Side-chain swaps in a minibinder against XkdN

The target is the Clostridium protein XkdN: MNIVDELLKIDEGKIEKVEKEYKIKLKKLGNKEFTFVVKEVDPELISEYQEGLIDMEGKSVEISGTFNMKANLIAESCADVFRNQELLKKFKCPTPIELMKKIMTGGEIEKLYDFVQDINGFTEEKKKDKKKKLKN

The starting minibinder is: GKLTADEQMAQIIEQFDKGELSAKEAIDQAKAVEEDLDPKERIRFKDNFFYYYVEARRRIRRRRREREGRRSGRGRRRQ

Folding the sequences together gives this model.
């Protein structure tokens, strides 16, 4: 299959953004099930969060670790919740990160992040195989 | 009086956004503010600074792209 030949034939309207629902119980909210609508994030924005606090001279000046990158990527992927000004005001959170930490446990944040990675194509097929094994 | 940690953060981010501080200067000044905070406040400060810093850097980069696009768009406006 030649990618150039196929792209020349493709209708631009068939290029779709990836969006999926993720259901999770939130222990801090009565252990009820909530649904997040998780949307793909532009690659350049993913790079922004992965870059973190590296200055323009290419020297690493790391103040915070992996958590901040993950949390910011989640907030962008689930912007209808974490960038929702009404919710931020209700919960008195100046930033999406504070809202996330207020309504979710660390483990729940990690689970949501794994799904966000999957939506953006970063997840290895090995995780699906692990789930099959556990069912057995 | 003395500025709170949050007020200092806002000033650092504003100066960075305007180009008055380099990225390194902004991060170094934020670290200096962190050093005076107890552990719980330091974690909160770091999380919020990361968020605001990345948002400001996105604005800076967007403005650069728009300036570059205007140079290209100048050719288009000659139609």
């Amino acid at each position: 299959m030649n990618i150039v030949d196929e792209l020349l034939k493709i209708d631009e309207g068939k290029i779709e953004k990836v969006e999926k629902e993720y259901k999770i119980k939130l222990k801090k909210l009565g252990n009820k099930e909530f649904t997040f609508v998780v949307k793909e994030v532009d690659p350049e924005l993913i790079s922004e969060y992965q870059e973190g606090l590296i200055d323009m001279e290419g020297k690493s000046v790391e103040i915070s670790g992996t958590f901040n990158m993950k949390a910011n990527l989640i907030a962008e992927s689930c912007a209808d919740v974490f960038r929702n000004q009404e919710l931020l005001k209700k919960f008195k959170c100046p930033t999406p990160i504070e809202l996330m930490k207020k309504i979710m446990t660390g483990g729940e944040i990690e689970k949501l992040y794994d799904f966000v990675q999957d939506i953006n194509g970063f997840t290895e097929e090995k995780k699906k195989d692990k789930k099959k094994k556990l069912k057995n | 009086g003395k500025l709170t940690a949050d007020e200092q953060m806002a000033q650092i981010i504003e100066q960075f956004d305007k180009g008055e501080l380099s990225a390194k200067e902004a991060i170094d000044q934020a670290k200096a503010v962190e050093e005076d905070l107890d552990p719980k406040e330091r974690i909160r400060f770091k999380d919020n600074f990361f968020y605001y810093y990345v948002e400001a850097r996105r604005r800076i980069r967007r403005r650069r792209r728009e300036r570059e696009g205007r140079r290209s768009g100048r050719g288009r406006r000659r139609q």

All structures and binding outcomes here come from computed models of the complex, not from measurements.

1. Problem: On binder helix 3, Asp47 pairs with target Lys101, Arg57 pairs with target Glu48 and Glu51, and Arg58 lies against target Leu45 and Glu48. What happens with phenylalanine, tyrosine and leucine in their respective places? Solution: Predicted binding is far weaker, and no reliable complex emerges. Lost charge pairing is a likely cause, though no single swap can be blamed.

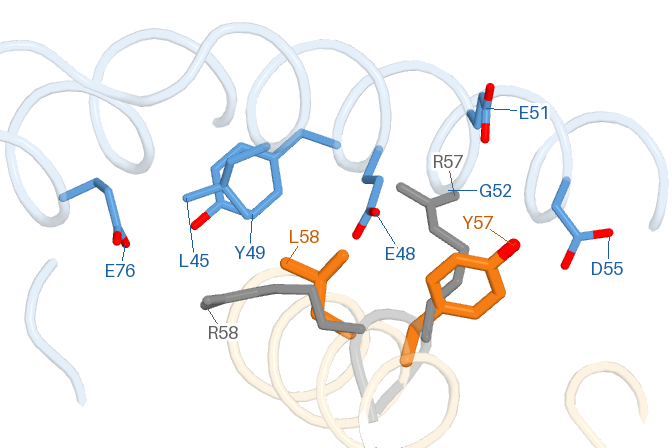
Arg57 to tyrosine and Arg58 to leucine near target Leu45, Glu48 and Glu51, with old side chains gray, new ones orange and target residues blue. Only one of the repeated predictions is pictured each time, with dashes for its possible hydrogen bonds; a bond that most other predictions lack is treated as absent in the text.

2. Problem: Binder Ile27, on helix 2, touches target Leu53 and Val61. On helix 3, Phe50 nestles among target Gly52, Leu53, Asn68 and Asn72, and Glu55 pairs with target Arg83. How do methionine, threonine and glutamine fare in their respective places? Solution: The mutant ranks worse. Met27 meets target Asp55 and Met56, and Gln55 hydrogen-bonds to target Tyr49, but Thr50 only grazes the surface. The missing ring may be the main cost.

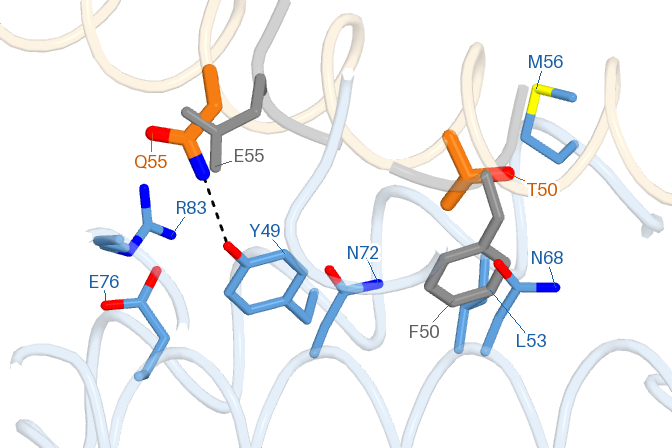
Phe50 to threonine and Glu55 to glutamine, with target Tyr49, Leu53, Asn68 and Arg83.

3. Problem: Binder Tyr53, on helix 3, rests on target Leu53. What does glutamate do in its place? Solution: Predicted affinity is much lower, and the binder's placement becomes uncertain. A carboxylate is probably a poor partner for a nonpolar leucine.

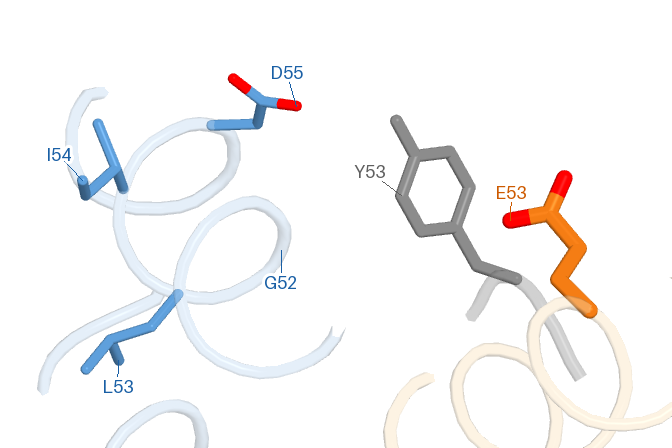
Tyr53 to glutamate, beside target Leu53 and Asp55.

4. Problem: What about aspartate in place of binder Phe50, whose ring contacts target Gly52, Leu53, Asn68 and Asn72? Solution: The swap is expected to hurt. No dependable arrangement is found, plausibly because aspartate fills less space and its charge is costly to bury.

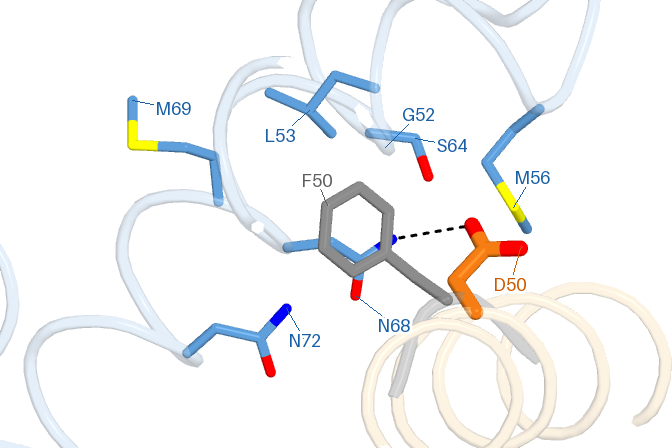
Phe50 to aspartate, among target Leu53, Asn68 and Asn72.

5. Problem: Binder Glu66, farther along helix 3, has no lasting target contact. Does leucine in its place matter? Solution: It is predicted to be tolerated, ranking about the same, and the starting design remains the current lead. Leucine finds no partner either, which probably explains the indifference.

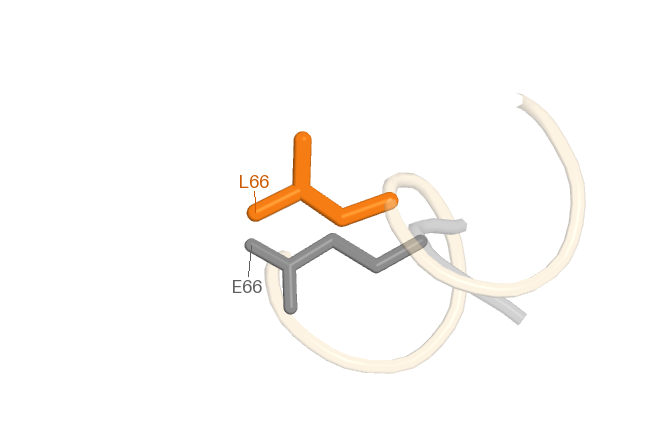
Glu66 to leucine, with no target residue close enough to draw.

6. Problem: How does isoleucine fare in place of binder Tyr53, against target Leu53? Solution: Predicted binding is weaker. Ile53 touches target Met56 instead, binder Phe50 loses target Leu53, and binder Arg57 loses its salt bridge to target Glu48. Nonpolar character alone seems insufficient here, so the ring's shape may matter.

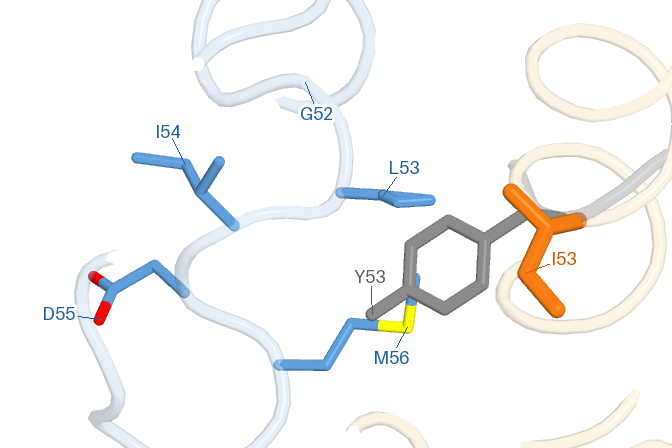
Tyr53 to isoleucine, near target Leu53 and Met56.

7. Problem: On binder helix 3, Tyr52 touches target Thr95 and hydrogen-bonds to the target's Pro94 backbone, Glu55 pairs with target Arg83, and Ser72 has no steady partner. What follows from phenylalanine, glutamine and threonine in their respective places? Solution: This mutant ranks worse. The binder shifts, Phe52 loses steady contact, Gln55 only brushes target Arg83, and binder Asp47 loses its pairing with target Lys101. Loosening two neighboring contacts may let the helix slip.

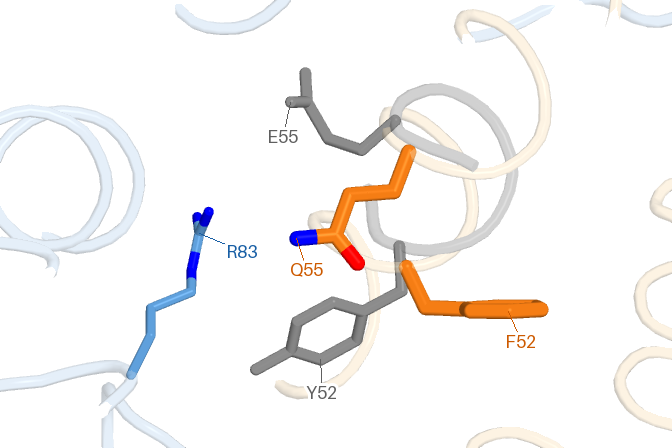
Tyr52 to phenylalanine and Glu55 to glutamine near target Arg83, with the old binder laid onto the new pose.

8. Problem: What if the only swap is phenylalanine in place of binder Tyr52, beside target Pro94 and Thr95? Solution: Predicted affinity is lower, with no trustworthy placement. Only the hydroxyl is gone, which suggests that the smaller, bare ring offers this target loop too little contact.

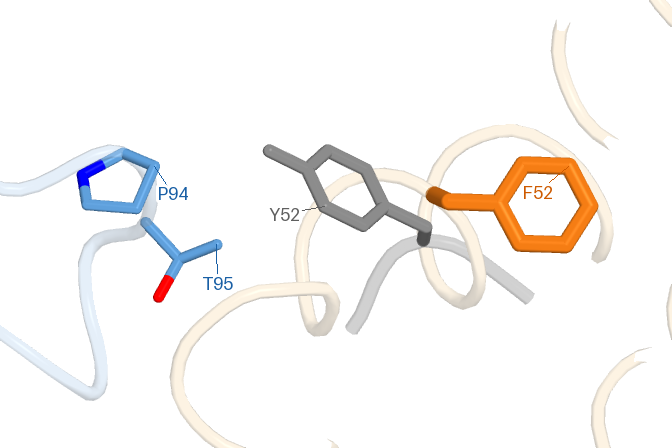
Tyr52 to phenylalanine by target Pro94 and Thr95, overlaid on the earlier pose.

9. Problem: On binder helix 2, Lys24 grazes target Asp55 and Glu34 has no steady partner, while Tyr51 on helix 3 lies against target Thr95 and Pro96. What do arginine, phenylalanine and glutamate do in their respective places? Solution: Together they are predicted to be severely damaging, leaving the complex undefined. Losing the ring at 51 is the likeliest cause, since the other positions contribute little contact.

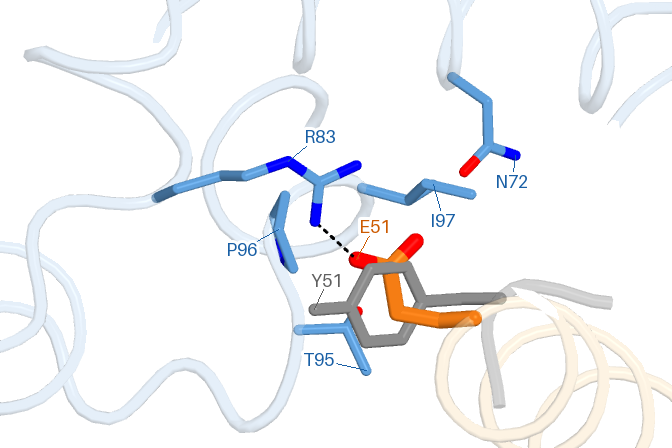
Tyr51 to glutamate, near target Arg83, Thr95 and Pro96.

10. Problem: Binder Glu34 lacks a steady partner, Asp47 engages target Asn68, Ile97 and Lys101, and Arg61 on helix 3 pairs with target Glu48 and Glu51. How do histidine, methionine and alanine fare in their respective places? Solution: The mutant ranks far worse and cannot be placed reliably. As in mutant 1, removing salt bridges at both ends of the interface may be responsible.

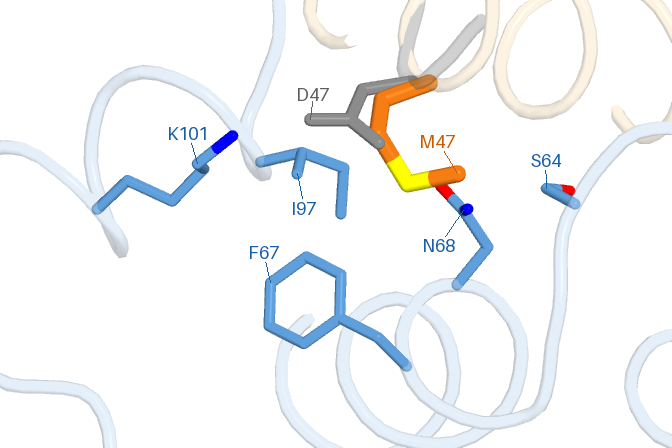
Asp47 to methionine near target Asn68, Ile97 and Lys101, overlaid on the earlier pose.

11. Problem: On binder helix 3, Lys46 has no lasting contact, Tyr51 meets target Thr95 and Pro96, and Tyr53 meets target Leu53. What comes of glutamine, arginine and histidine in their respective places? Solution: Predicted binding is much weaker, without a settled arrangement. Trading two tyrosines for more polar residues probably spoils their packing, though the effects cannot be separated.

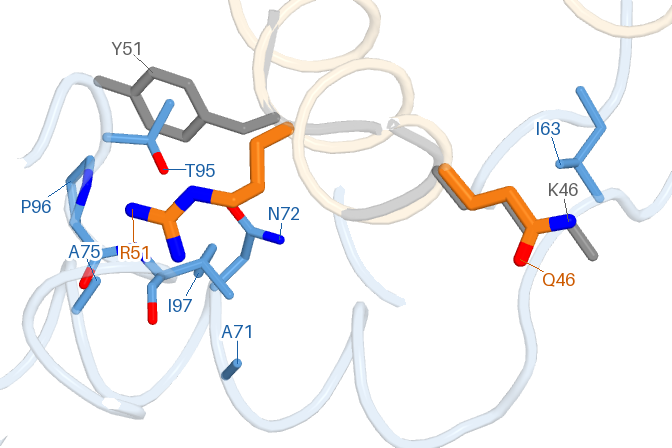
Tyr51 to arginine and Lys46 to glutamine near target Ile63, Asn72 and Pro96, overlaid on the earlier pose.

12. Problem: Binder Phe49, on helix 3, makes no steady target contact. What does isoleucine do in its place? Solution: It is expected to hurt badly, and no convincing complex forms. The contacts do not explain this; perhaps the ring supports the binder's fold or its interface neighbors.

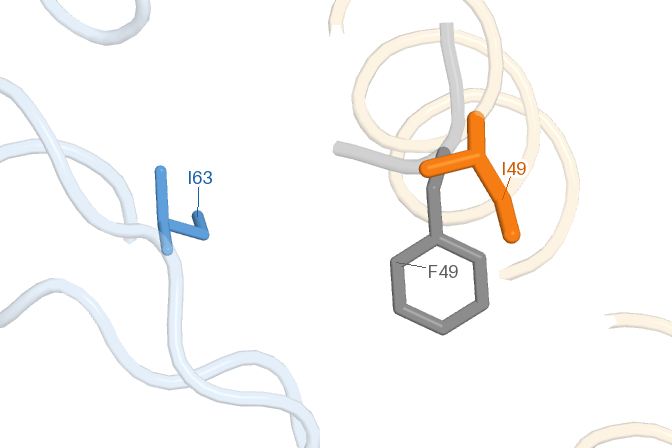
Phe49 to isoleucine, with target Ile63.

13. Problem: Binder Lys24 brushes target Asp55, Ile27 touches target Leu53 and Val61, and Asn48 on helix 3 hydrogen-bonds to target Thr95 and Glu98. What happens with arginine, tyrosine and methionine in their respective places? Solution: Predicted affinity is far lower, and the docking is uncertain. Methionine cannot reproduce asparagine's hydrogen bonds, but extra bulk at 27 could also contribute.

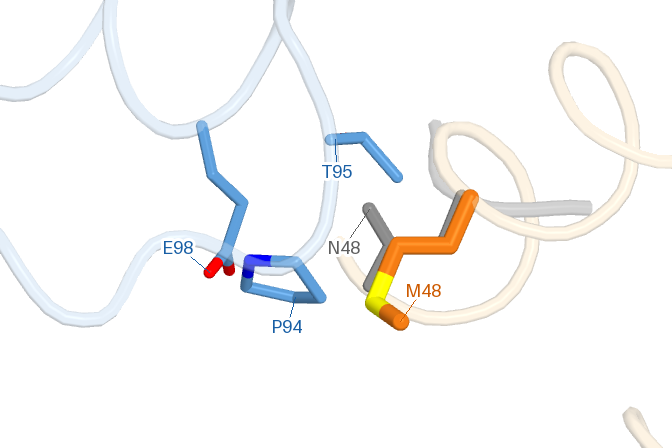
Asn48 to methionine, beside target Thr95 and Glu98.

14. Problem: How does tryptophan fare in place of binder Tyr52, which bonds to the target's Pro94 backbone and rests on its Thr95? Solution: Predicted binding is far stronger, and this mutant becomes the current lead. Trp52 lies against target Thr95 without the backbone hydrogen bond, so that bond is dispensable. A broader ring probably covers the loop better, supplying what phenylalanine cannot.

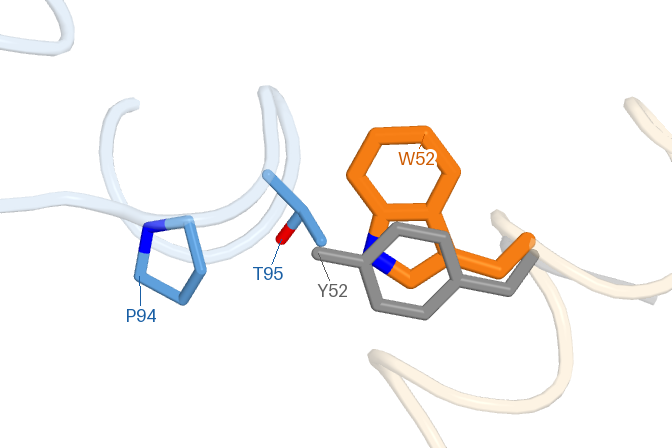
Tyr52 to tryptophan, beside target Pro94 and Thr95.

15. Problem: Binder Asp47 engages target Asn68, Ile97 and Lys101, Tyr51 touches target Thr95 and Pro96, and Glu55 pairs with target Arg83. What do glutamate, tryptophan and glutamine do in their respective places? Solution: The combination is predicted to be advantageous and joins Trp52 in the current lead. Glu47 keeps the salt bridge and reaches target Phe67, Trp51 adds target Tyr49, Asn72 and Arg83, and Gln55 hydrogen-bonds to target Tyr49. Wider packing plausibly helps, but no swap earns the credit alone.

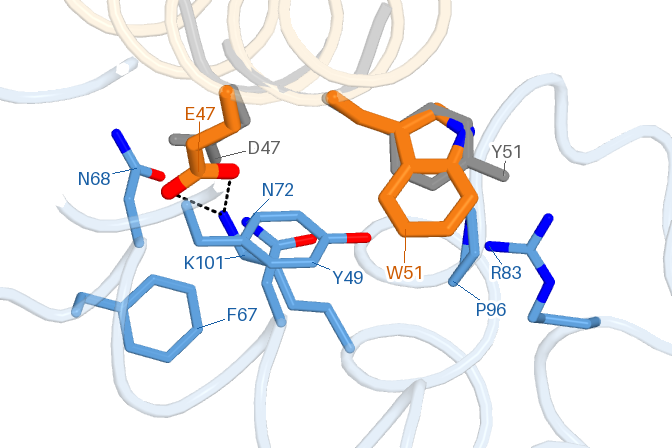
Tyr51 to tryptophan and Asp47 to glutamate, with target Tyr49, Phe67, Asn72 and Lys101.

16. Problem: In the current lead, binder Phe49 touches target Met56. What about leucine in its place? Solution: The mutant ranks far worse, with no reliable placement. Since isoleucine also fares poorly, this position probably needs the ring's size or flatness.

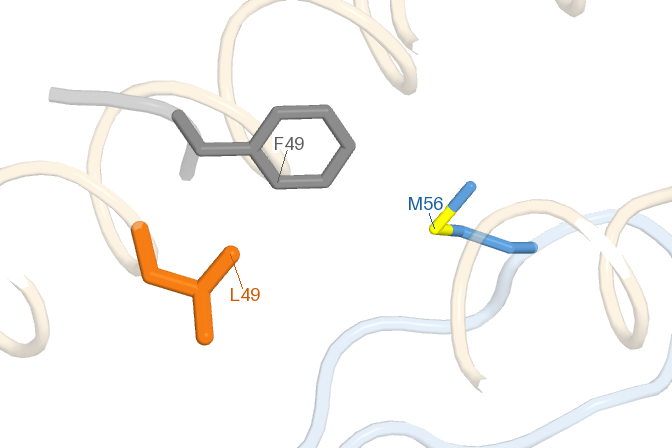
Phe49 to leucine, beside target Met56.

17. Problem: What does aspartate do in place of binder Asn48, which hydrogen-bonds to target Thr95 and Glu98? Solution: Predicted affinity is about unchanged, and the swap is not kept. Asp48 still bonds to target Thr95 and touches target Glu98, though it now faces a like charge there. Its similar shape apparently preserves the fit.

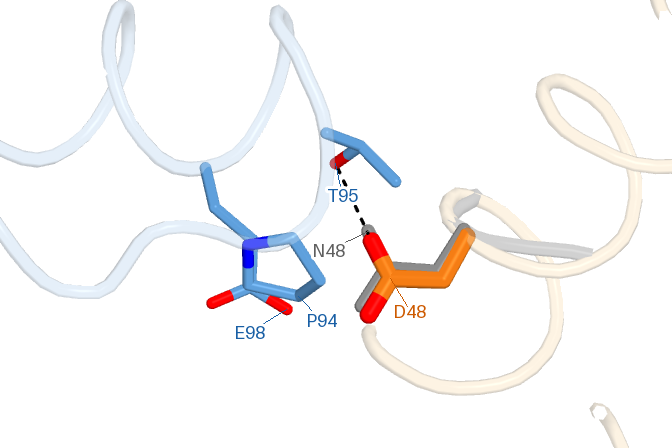
Asn48 to aspartate, near target Thr95 and Glu98.

18. Problem: Binder Ile27 now touches target Asp55 and Met56, Asn48 bonds to target Thr95 and Glu98, and Phe50 sits among target residues including Tyr49, Leu53 and Asn68. How do tryptophan, aspartate and asparagine fare in their respective places? Solution: Predicted binding is much weaker. Trp27 keeps only target Met56, Asn50 merely skims target Met56 and Asn68, and binder Phe49 loses its contact. Asp48 is tolerated alone, so suspicion falls on the lost ring at 50, and possibly on Trp27.

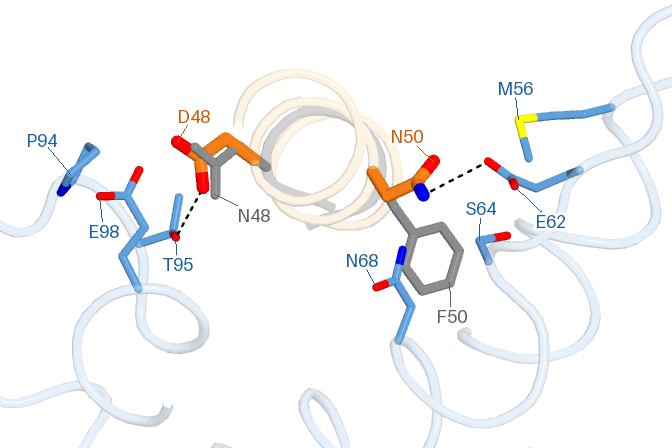
Phe50 to asparagine and Asn48 to aspartate, with target Met56, Asn68, Thr95 and Glu98.

19. Problem: Binder Ile27 contacts target Asp55 and Met56, Tyr53 now hydrogen-bonds to target Asp55, and Arg57 pairs with target Glu51 and Asp55. What follows from valine, methionine and methionine in their respective places? Solution: These swaps are predicted to be strongly damaging. Val27 and Met53 lean on target Met56, and Met57 on target Gly52. All three lose target Asp55, suggesting that nonpolar contact poorly replaces the bonds to this acidic patch.

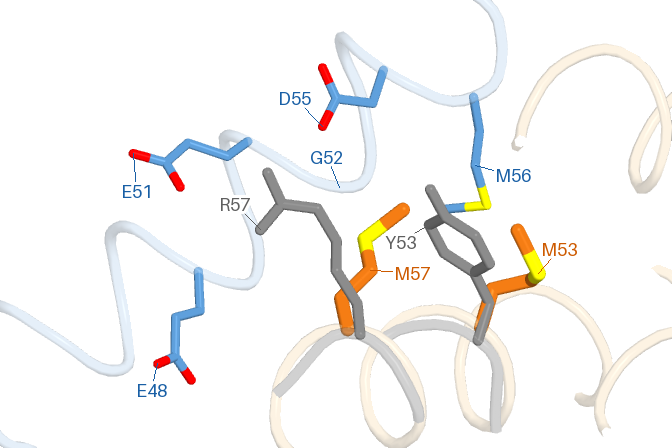
Arg57 and Tyr53 to methionine, near target Glu51, Asp55 and Met56.

The best design is mutant 15, which carries Glu47, Trp51, Trp52 and Gln55 and ranks far better than the start: GKLTADEQMAQIIEQFDKGELSAKEAIDQAKAVEEDLDPKERIRFKENFFWWYVQARRRIRRRRREREGRRSGRGRRRQ

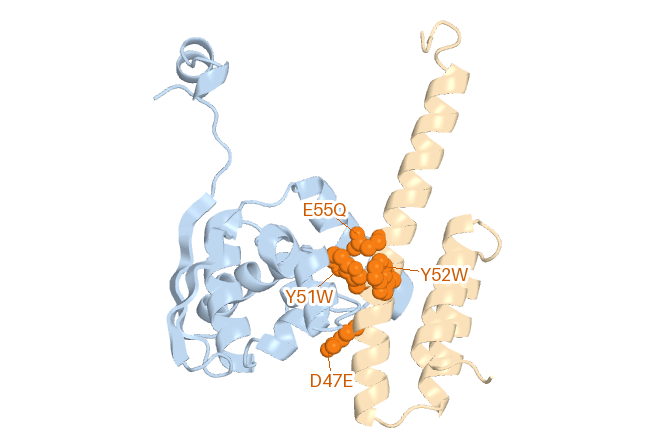
The final complex, with the target pale blue, the binder pale orange and the changed side chains as orange spheres.

Against XkdN, the predictions favor an aromatic run on binder helix 3. Phe50 fits between target helices, Trp51 reaches from those helices to the target's loop, and Trp52 covers target Thr95, the only gain traced to a single swap. Phe49 and Tyr53 outrank every replacement tried.

Around these rings, the models favor matching polar groups: an acid at binder position 47 for target Lys101, asparagine or aspartate at 48 for target Thr95, and arginines at 57 and 61 for the acidic patch around target Glu51. The evidence for 47, 57 and 61 comes only from combined swaps, as does that for keeping binder Ile27, while binder Gln55 appears in both better and worse mutants. The predictions argue against shrinking the rings, putting charges in their place, or trading the flanking salt bridges for nonpolar side chains.